The site addressed here on ArsD, the arsenite efflux transporter metallochaperone from an unclassified Clostridium, poses a problem of mixed chemistry. Nonpolar side chains sit beside hydroxyl groups, charges and exposed backbone, spread over helices and loops. A binder has to cover this uneven surface while compensating any polar groups it takes away from water.

Target sequence: MISVEIFETVTCCSGGLDKELLRVSSAINNLKQEGIAITRHNLSKDPQAFIDNKIINEYIQANGIEDLPITIVNDKIVKLDQYPTLSDFSEWFEITIDASSEESSGEGCSCGCK

Starting design, an 89-residue minibinder: SRQRRLINLLLLLAQYMTQIMSEHASPSVARRARRILRRIERARSVREFIRLNRELLSLFERAMGGRGSEVTPDVISNTRAAIRRLEAQ

Computed backbone of the complex, before any changes:
Amino acid sequence: MISVEIFETVTCCSGGLDKELLRVSSAINNLKQEGIAITRHNLSKDPQAFIDNKIINEYIQANGIEDLPITIVNDKIVKLDQYPTLSDFSEWFEITIDASSEESSGEGCSCGCK
Amino acid sequence: SRQRRLINLLLLLAQYMTQIMSEHASPSVARRARRILRRIERARSVREFIRLNRELLSLFERAMGGRGSEVTPDVISNTRAAIRRLEAQ
């Protein structure tokens, strides 16, 4: 069983590189529909998760928070300062994701930013 | 221990407040935030640690209040709550 956790500072309404974040969020939603759960922890909303996860807590104590977002797969850090790509998800879950790009039709965030 | 977890939580939030100010506030505010953070990291008593975290929170509220990103209210709320919980220890 593959466990994927993303520790991040960006909310769904943060802006910036919206296109890539929307693409990642869409991929996570699609995986959820197939029964594959990826856990996201936002520092502003859920700082306790950063303390409770020993691997992240130890990393941040040694290195600070400059390398967020950080992805942990099966208790090992595999991504620093970047989100997973669609290829990463394909490799980790041994599934085929359409590399021709899924256009984000979900229209993403409903939290009222912008 | 509960106290140790609260100290770690406040250290995490202090780092985040300093990062936000470094990215979005004036250079002088960012330098002041980093100075306070270094003092928090070196605090020798819980009383000093709390005082310094309050100082950093006050700076953050003044520099980022009402204009910041959507994360600012959450960071303020979590920091304030963690300070209160540590004081009650």

All structures and binding outcomes below are computational estimates, and none has been measured.

In the starting model, binder helix 1 lays L9, L12 and L13 over the patch around target P47 and I51, with R5 at one end of the contact and Q15, Y16 and Q19 at the other. Binder helix 4 brings V71, D74, V75 and N78 to the loop carrying target S44 and K45. Each step makes substitutions in the working design, meaning the best binder so far, and is compared with it.

## Step 1: position 71

V to M at position 71 is predicted to weaken binding greatly. The valine, on helix 4, rests against target T11 and S44, whereas methionine keeps only S44. A compact, branched side chain may fill this space better than a long, flexible one. V71 stays.

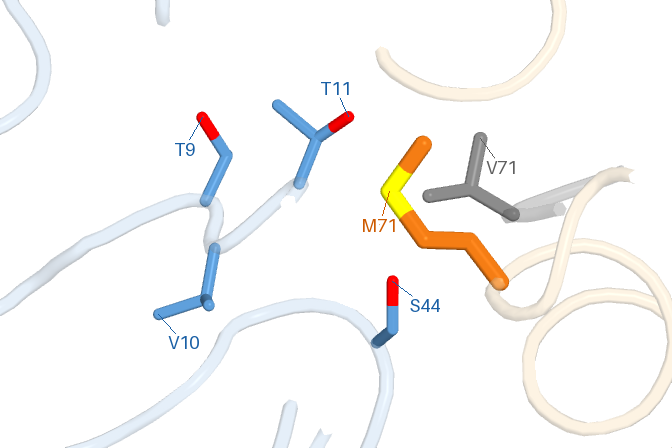
V to M at position 71 near target T9, V10, T11 and S44, with the old side chain gray, the new one orange and target residues blue. These views use one predicted model apiece and draw its polar contacts as dashes; the text follows the consensus of the predictions, so the two can differ.

## Step 2: positions 9 and 16

With L to F at position 9 and Y to L at position 16, predicted affinity decreases sharply. In the working design, L9 lies against target P47 and I51, while Y16 contacts target T9, L43, S44 and I65 and hydrogen-bonds to the T9 backbone. Leucine cannot make that bond, and phenylalanine adds bulk. The variant cannot be placed reliably on the target, so its contacts are unknown. Neither substitution is kept.

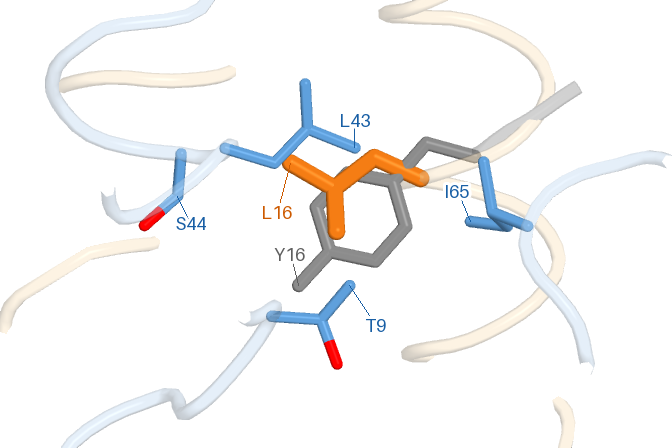
Y to L at position 16, with target T9, L43, S44 and I65.

## Step 3: positions 16 and 74

The predicted effect of Y to E at position 16 with D to N at position 74 is strongly negative. Glutamate puts a charge where the aromatic ring packs, and asparagine removes the charge with which D74 pairs with target K45. Either could be costly, but no dependable complex emerges and their effects cannot be separated. The working design is unchanged.

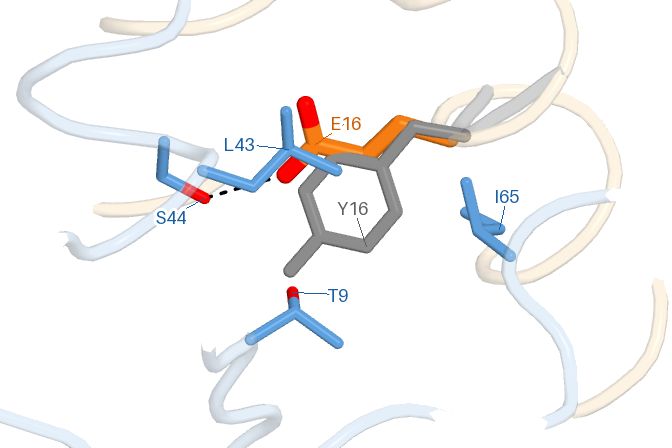
Y to E at position 16, beside target T9, L43, S44 and I65.

## Step 4: positions 12 and 70

L to K at position 12 comes with E to A at position 70, and the modelled interface deteriorates severely. L12 sits at the center of the helix 1 contact, among target L43, P47, F50, I51 and I60, while E70 only grazes target C111 and C113. Burying a lysine in that nonpolar cluster seems the likelier cause, although the variant's placement is too uncertain to show it. Both substitutions are dropped.

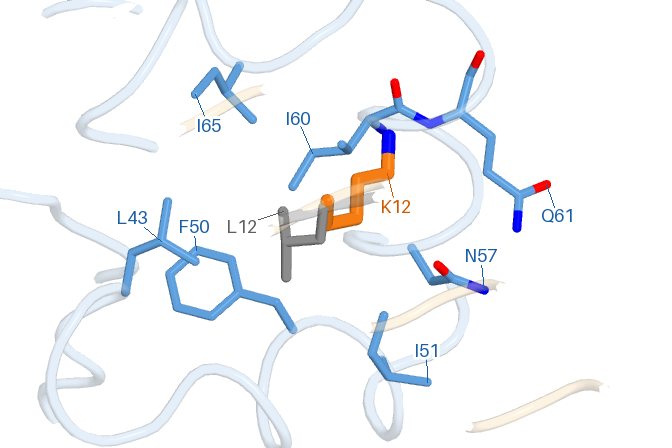
L to K at position 12, with the variant overlaid on the earlier design's pose near target L43, F50, I51 and I60.

## Step 5: position 15

Q to L at position 15 decreases predicted affinity. Glutamine lies against target I65, but leucine only brushes I60 and I65. A more hydrophobic side chain brings no closer packing here, perhaps because it lacks glutamine's reach and polar tip. Q15 is retained.

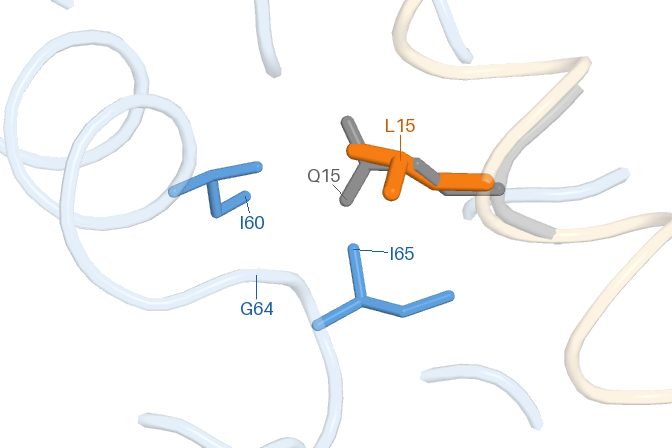
Q to L at position 15, with target I60, G64 and I65.

## Step 6: positions 5 and 74

Together, R to A at position 5 and D to K at position 74 are predicted to weaken binding. The salt bridges from R5 to target D52 and from D74 to target K45 disappear. Alanine scarcely reaches target I51, and lysine keeps contact with target S44 while bringing a like charge near K45.

The changes spread further. Binder Q15 gains a hydrogen bond to the target I65 backbone and V71 meets target V10, but N8 leaves target I51, and Y16 loses its bond to target T9 and its packing with I65. This suggests a small shift of the whole binder. The pair is set aside.

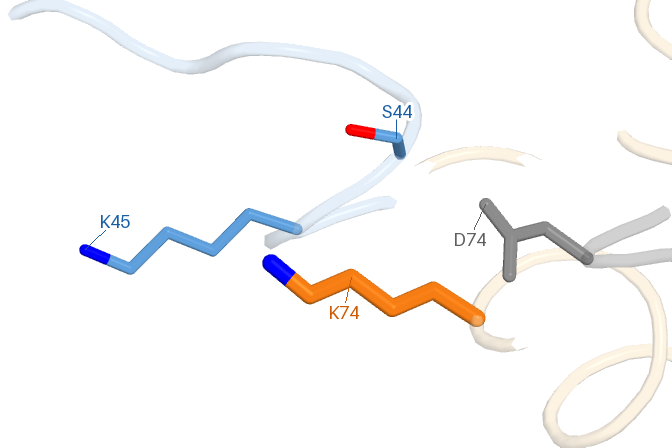
D to K at position 74, next to target S44 and K45.

## Step 7: positions 5 and 71

For R to K at position 5 with V to S at position 71, the predicted effect is negative. Lysine keeps the positive charge but settles against target I51 without the bridge to D52, so arginine's length and shape may matter. Serine exchanges valine's packing on target T11 and S44 for a hydrogen bond to S44, and binder L12 loses touch with target P47. The loss cannot be assigned to one substitution, and neither is carried forward.

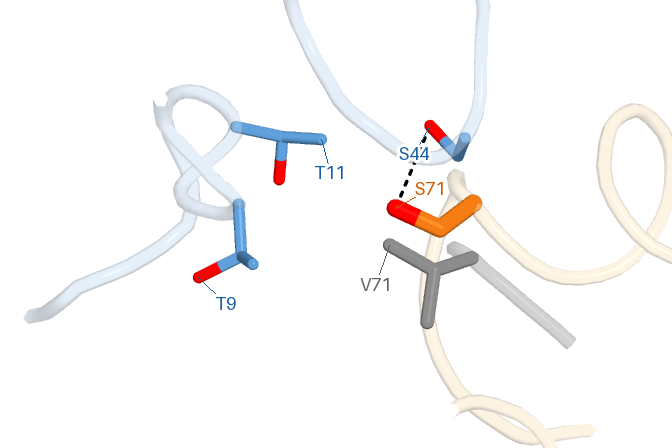
V to S at position 71, with target T9, T11 and S44.

## Step 8: position 12

Predicted affinity decreases steeply with L to D at position 12. The leucine is nested among target L43, P47, F50, I51 and I60, and the aspartate variant has no well-defined binding arrangement. Read alongside the lysine of step 4, this suggests that the cluster cannot repay the cost of stripping water from a charge of either sign. L12 stays.

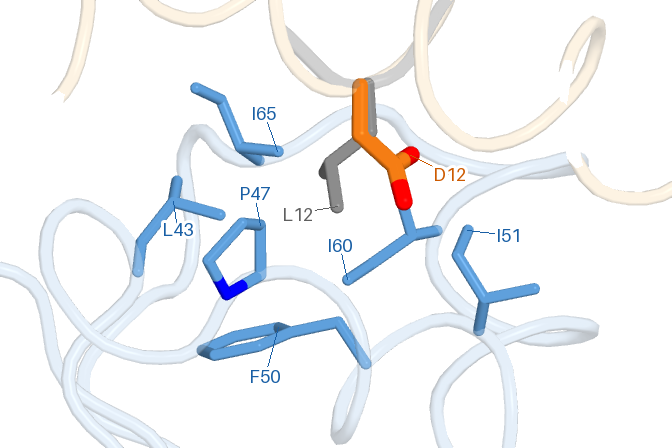
L to D at position 12, with the variant superposed on the earlier design's pose among target L43, P47, F50, I51 and I60.

## Step 9: position 15

The modelled interface deteriorates with Q to S at position 15. Serine is still polar, but it makes only a glancing contact with target I65, where glutamine packs. Polarity without length appears insufficient, and the working design keeps Q15.

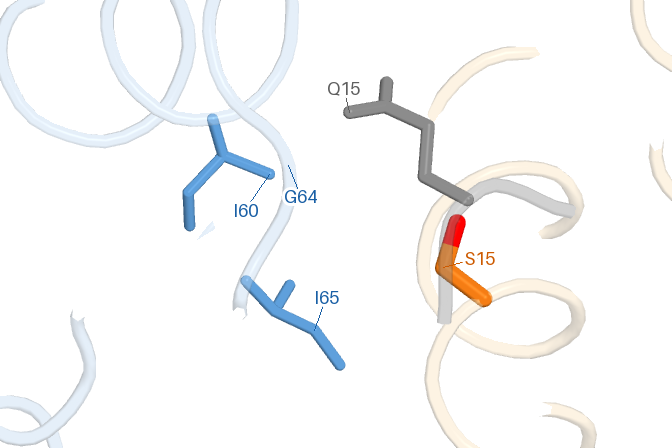
Q to S at position 15, near target I60, G64 and I65.

## Step 10: position 74

D to Q at position 74 is predicted to weaken binding. Glutamine stays against target S44 and adds a hydrogen bond to it, but gives up both the packing and the salt bridge with target K45. Since this substitution comes alone, it more directly suggests that the charge pair is worth more here than a neutral hydrogen bond. D74 remains.

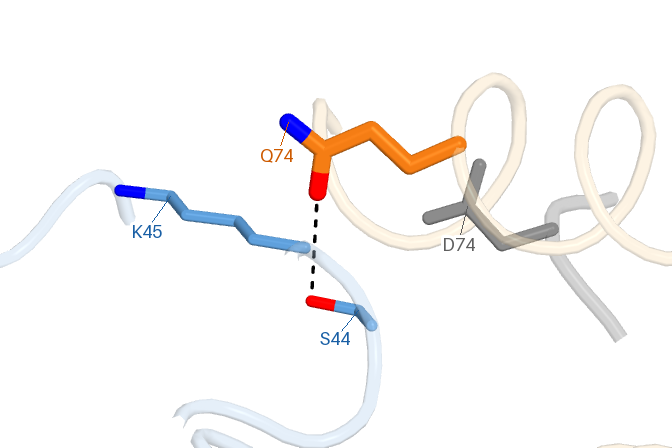
D to Q at position 74, with target S44 and K45.

## Step 11: positions 5 and 74

Combining R to H at position 5 with D to L at position 74 decreases predicted affinity. Histidine leans on target I51 and leucine on target S44, but the salt bridges to target D52 and K45 are gone. As in step 6, the remaining contacts do not seem to make up for the paired charges. Neither substitution is adopted.

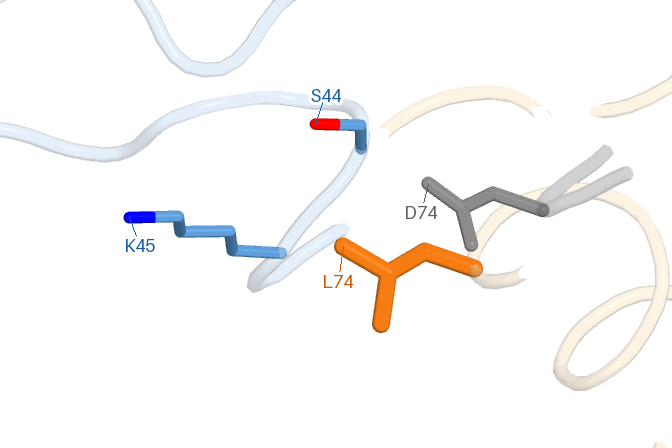
D to L at position 74, beside target S44 and K45.

## Step 12: position 9

L to F at position 9, now on its own, has a strongly negative predicted effect. Leucine fits against target P47 and I51, whereas the phenylalanine variant yields no trustworthy placement. The rigid ring may be too large for this helix-to-helix contact. This substitution could suffice to explain step 2, which therefore says little about leucine at position 16. L9 is kept.

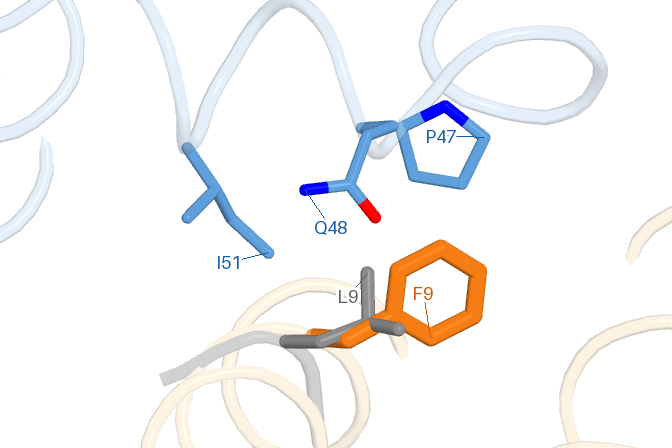
L to F at position 9, with target P47, Q48 and I51.

## Step 13: position 16

With Y to K at position 16, the modelled interface deteriorates greatly. Tyrosine offers a broad ring to target T9, L43, S44 and I65, along with a hydrogen bond to the T9 backbone. Where the lysine variant would sit is unresolved, but a flexible, charged chain is probably a poor replacement for that combination. Y16 stays.

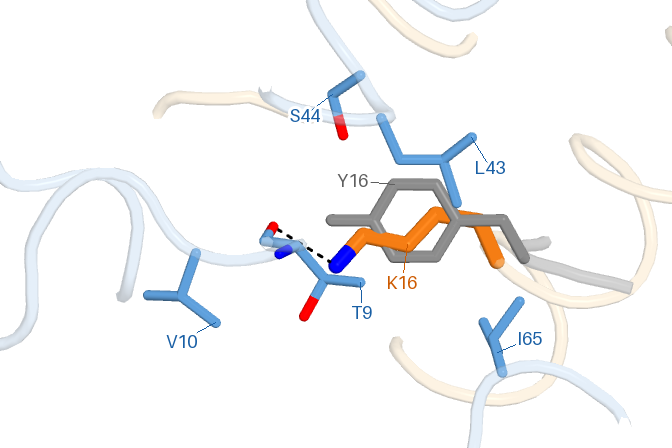
Y to K at position 16, among target T9, V10, L43, S44 and I65.

## Step 14: position 11

L to N at position 11 is predicted to strengthen binding. Neither side chain at this helix 1 position touches the target consistently, so the contacts do not explain the gain. An indirect effect on how the helix sits is possible. N11 enters the working design.

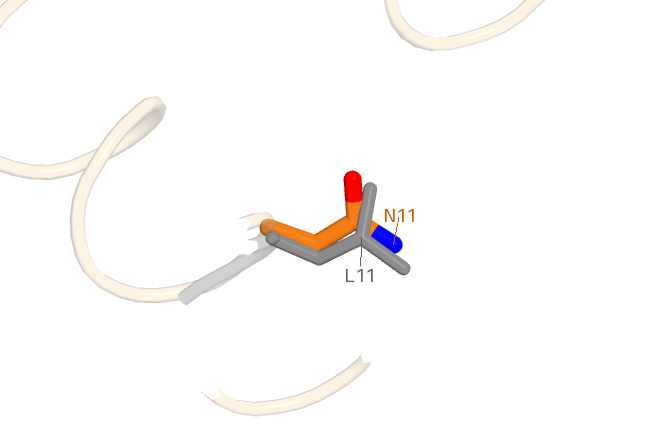
L to N at position 11, with no target residue close enough to be drawn.

## Step 15: position 15

Q to L at position 15, repeated with N11 in place, decreases predicted affinity sharply. This time glutamine and leucine both rest against target I65, so lost contact does not account for the drop. The direction agrees with step 5, suggesting that the amide suits this loop better than a purely nonpolar group. Q15 is retained.

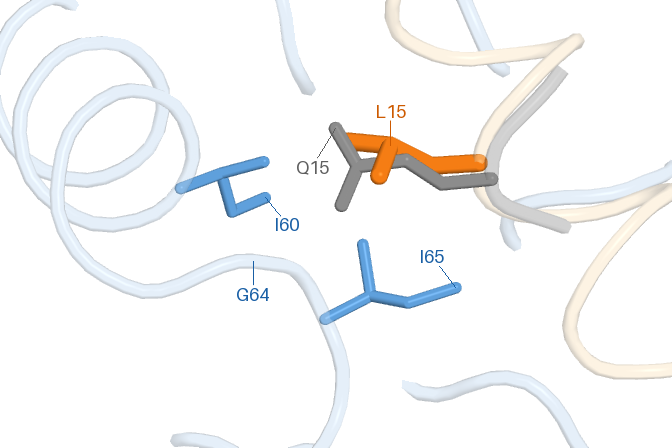
Q to L at position 15, shown with target I60, G64 and I65.

## Step 16: position 19

Predicted affinity is essentially unchanged by Q to M at position 19. Methionine, like glutamine, reaches from helix 1 to target I65. Their similar length appears enough for this contact, with or without an amide. The working design keeps Q19.

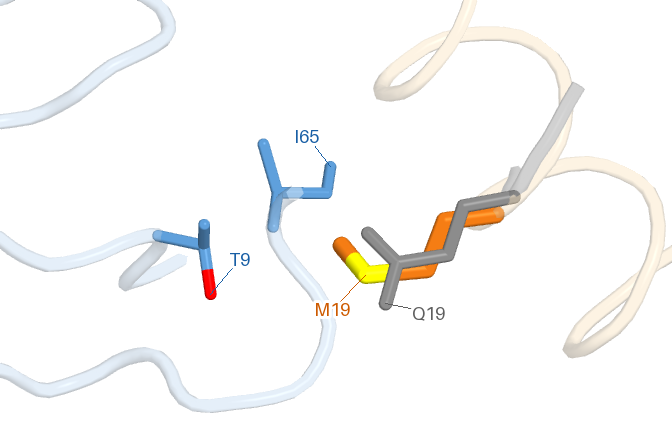
Q to M at position 19, near target T9 and I65.

## Step 17: position 19

The predicted effect of Q to R at position 19 is about neutral. Arginine preserves the packing against target I65 and adds a hydrogen bond to its backbone. The cost of ordering and partly dehydrating a long, charged side chain may cancel that gain. Q19 again stays.

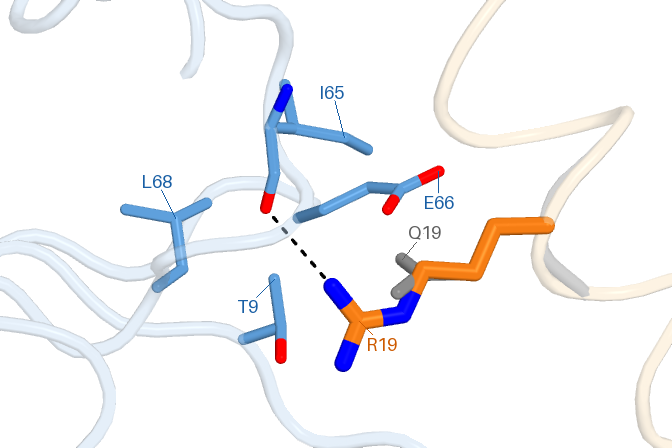
Q to R at position 19, with the old binder overlaid on the new pose near target T9, I65, E66 and L68.

## Step 18: positions 77 and 78

With S to R at position 77 and N to H at position 78, the modelled interface improves. Both lie on helix 4. Position 77 has no lasting target contact before or after, and histidine repeats asparagine's hydrogen bond to the target S44 backbone and its packing against P47. The ring may cover the proline better, or arginine may favor the helix, but the contacts do not settle which matters. Both substitutions are carried forward.

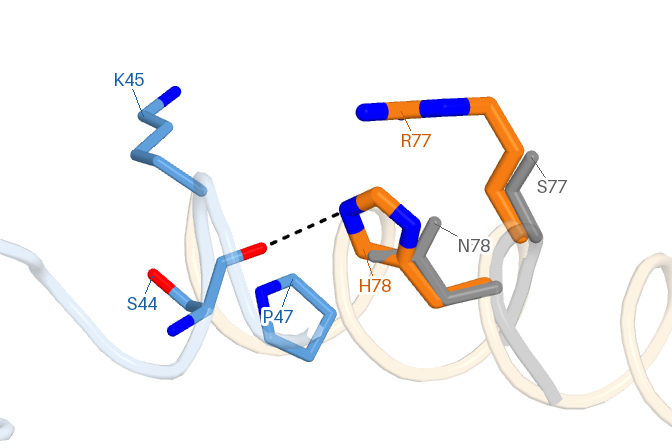
S to R at position 77 and N to H at position 78, with target S44, K45 and P47.

## Step 19: position 15

Q to F at position 15 is predicted to weaken binding greatly. In the current working design, Q15 both packs against target I65 and hydrogen-bonds to its backbone. Phenylalanine touches target G64 and I65 but cannot form that bond. Binder L12, Y16 and V75 also lose their packing with target P47, T9 and S44, respectively, as though the ring displaces the binder. The substitution is dropped.

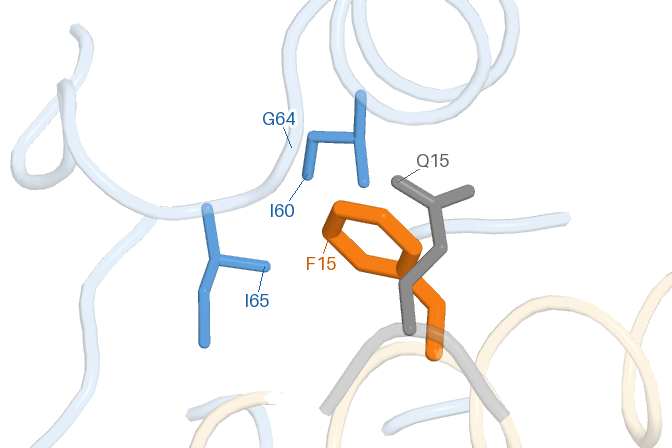
Q to F at position 15, beside target I60, G64 and I65.

## What the predictions favor

The best design is that of step 18, which carries N11, R77 and H78. Its predicted binding is far stronger than that of the starting design, and its interface is modelled with confidence.

Final sequence: SRQRRLINLLNLLAQYMTQIMSEHASPSVARRARRILRRIERARSVREFIRLNRELLSLFERAMGGRGSEVTPDVIRHTRAAIRRLEAQ

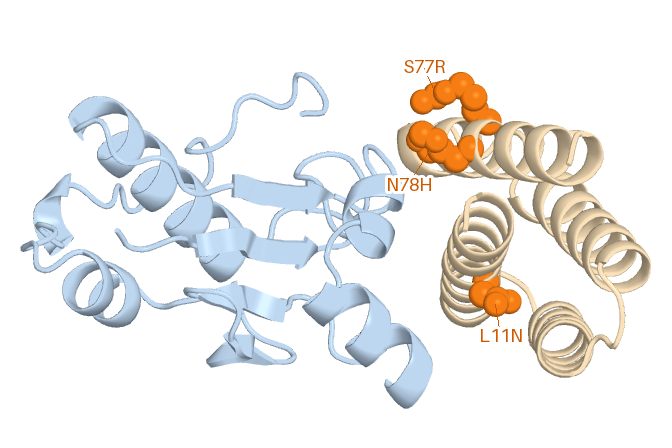
The whole final complex, with the target pale blue, the binder pale orange and side chains that differ from the start as orange spheres.

On binder helix 1, the predictions favor aliphatic side chains at positions 9 and 12, with leucines covering the patch around target P47 and I51, flanked by N8 and L13. They favor tyrosine at position 16 and glutamine at position 15, each combining packing with a hydrogen bond to target loop backbone. Position 19 is more tolerant, accepting glutamine, methionine or arginine.

Around this center, the models prefer complementary charges: binder D74 against target K45, which binder E70 also pairs with in the final complex, and probably R5 against target D52, though R5 is never changed alone. On helix 4, they prefer compact valine at position 71, and H78 together with R77. Like N11, R77 lacks a steady target contact, so positions beside the interface deserve attention too.

The predictions argue against a charge at position 12 or 16, an aromatic ring at position 9 or 15, a short or purely nonpolar side chain at position 15, methionine at position 71, and removal of the negative charge at position 74.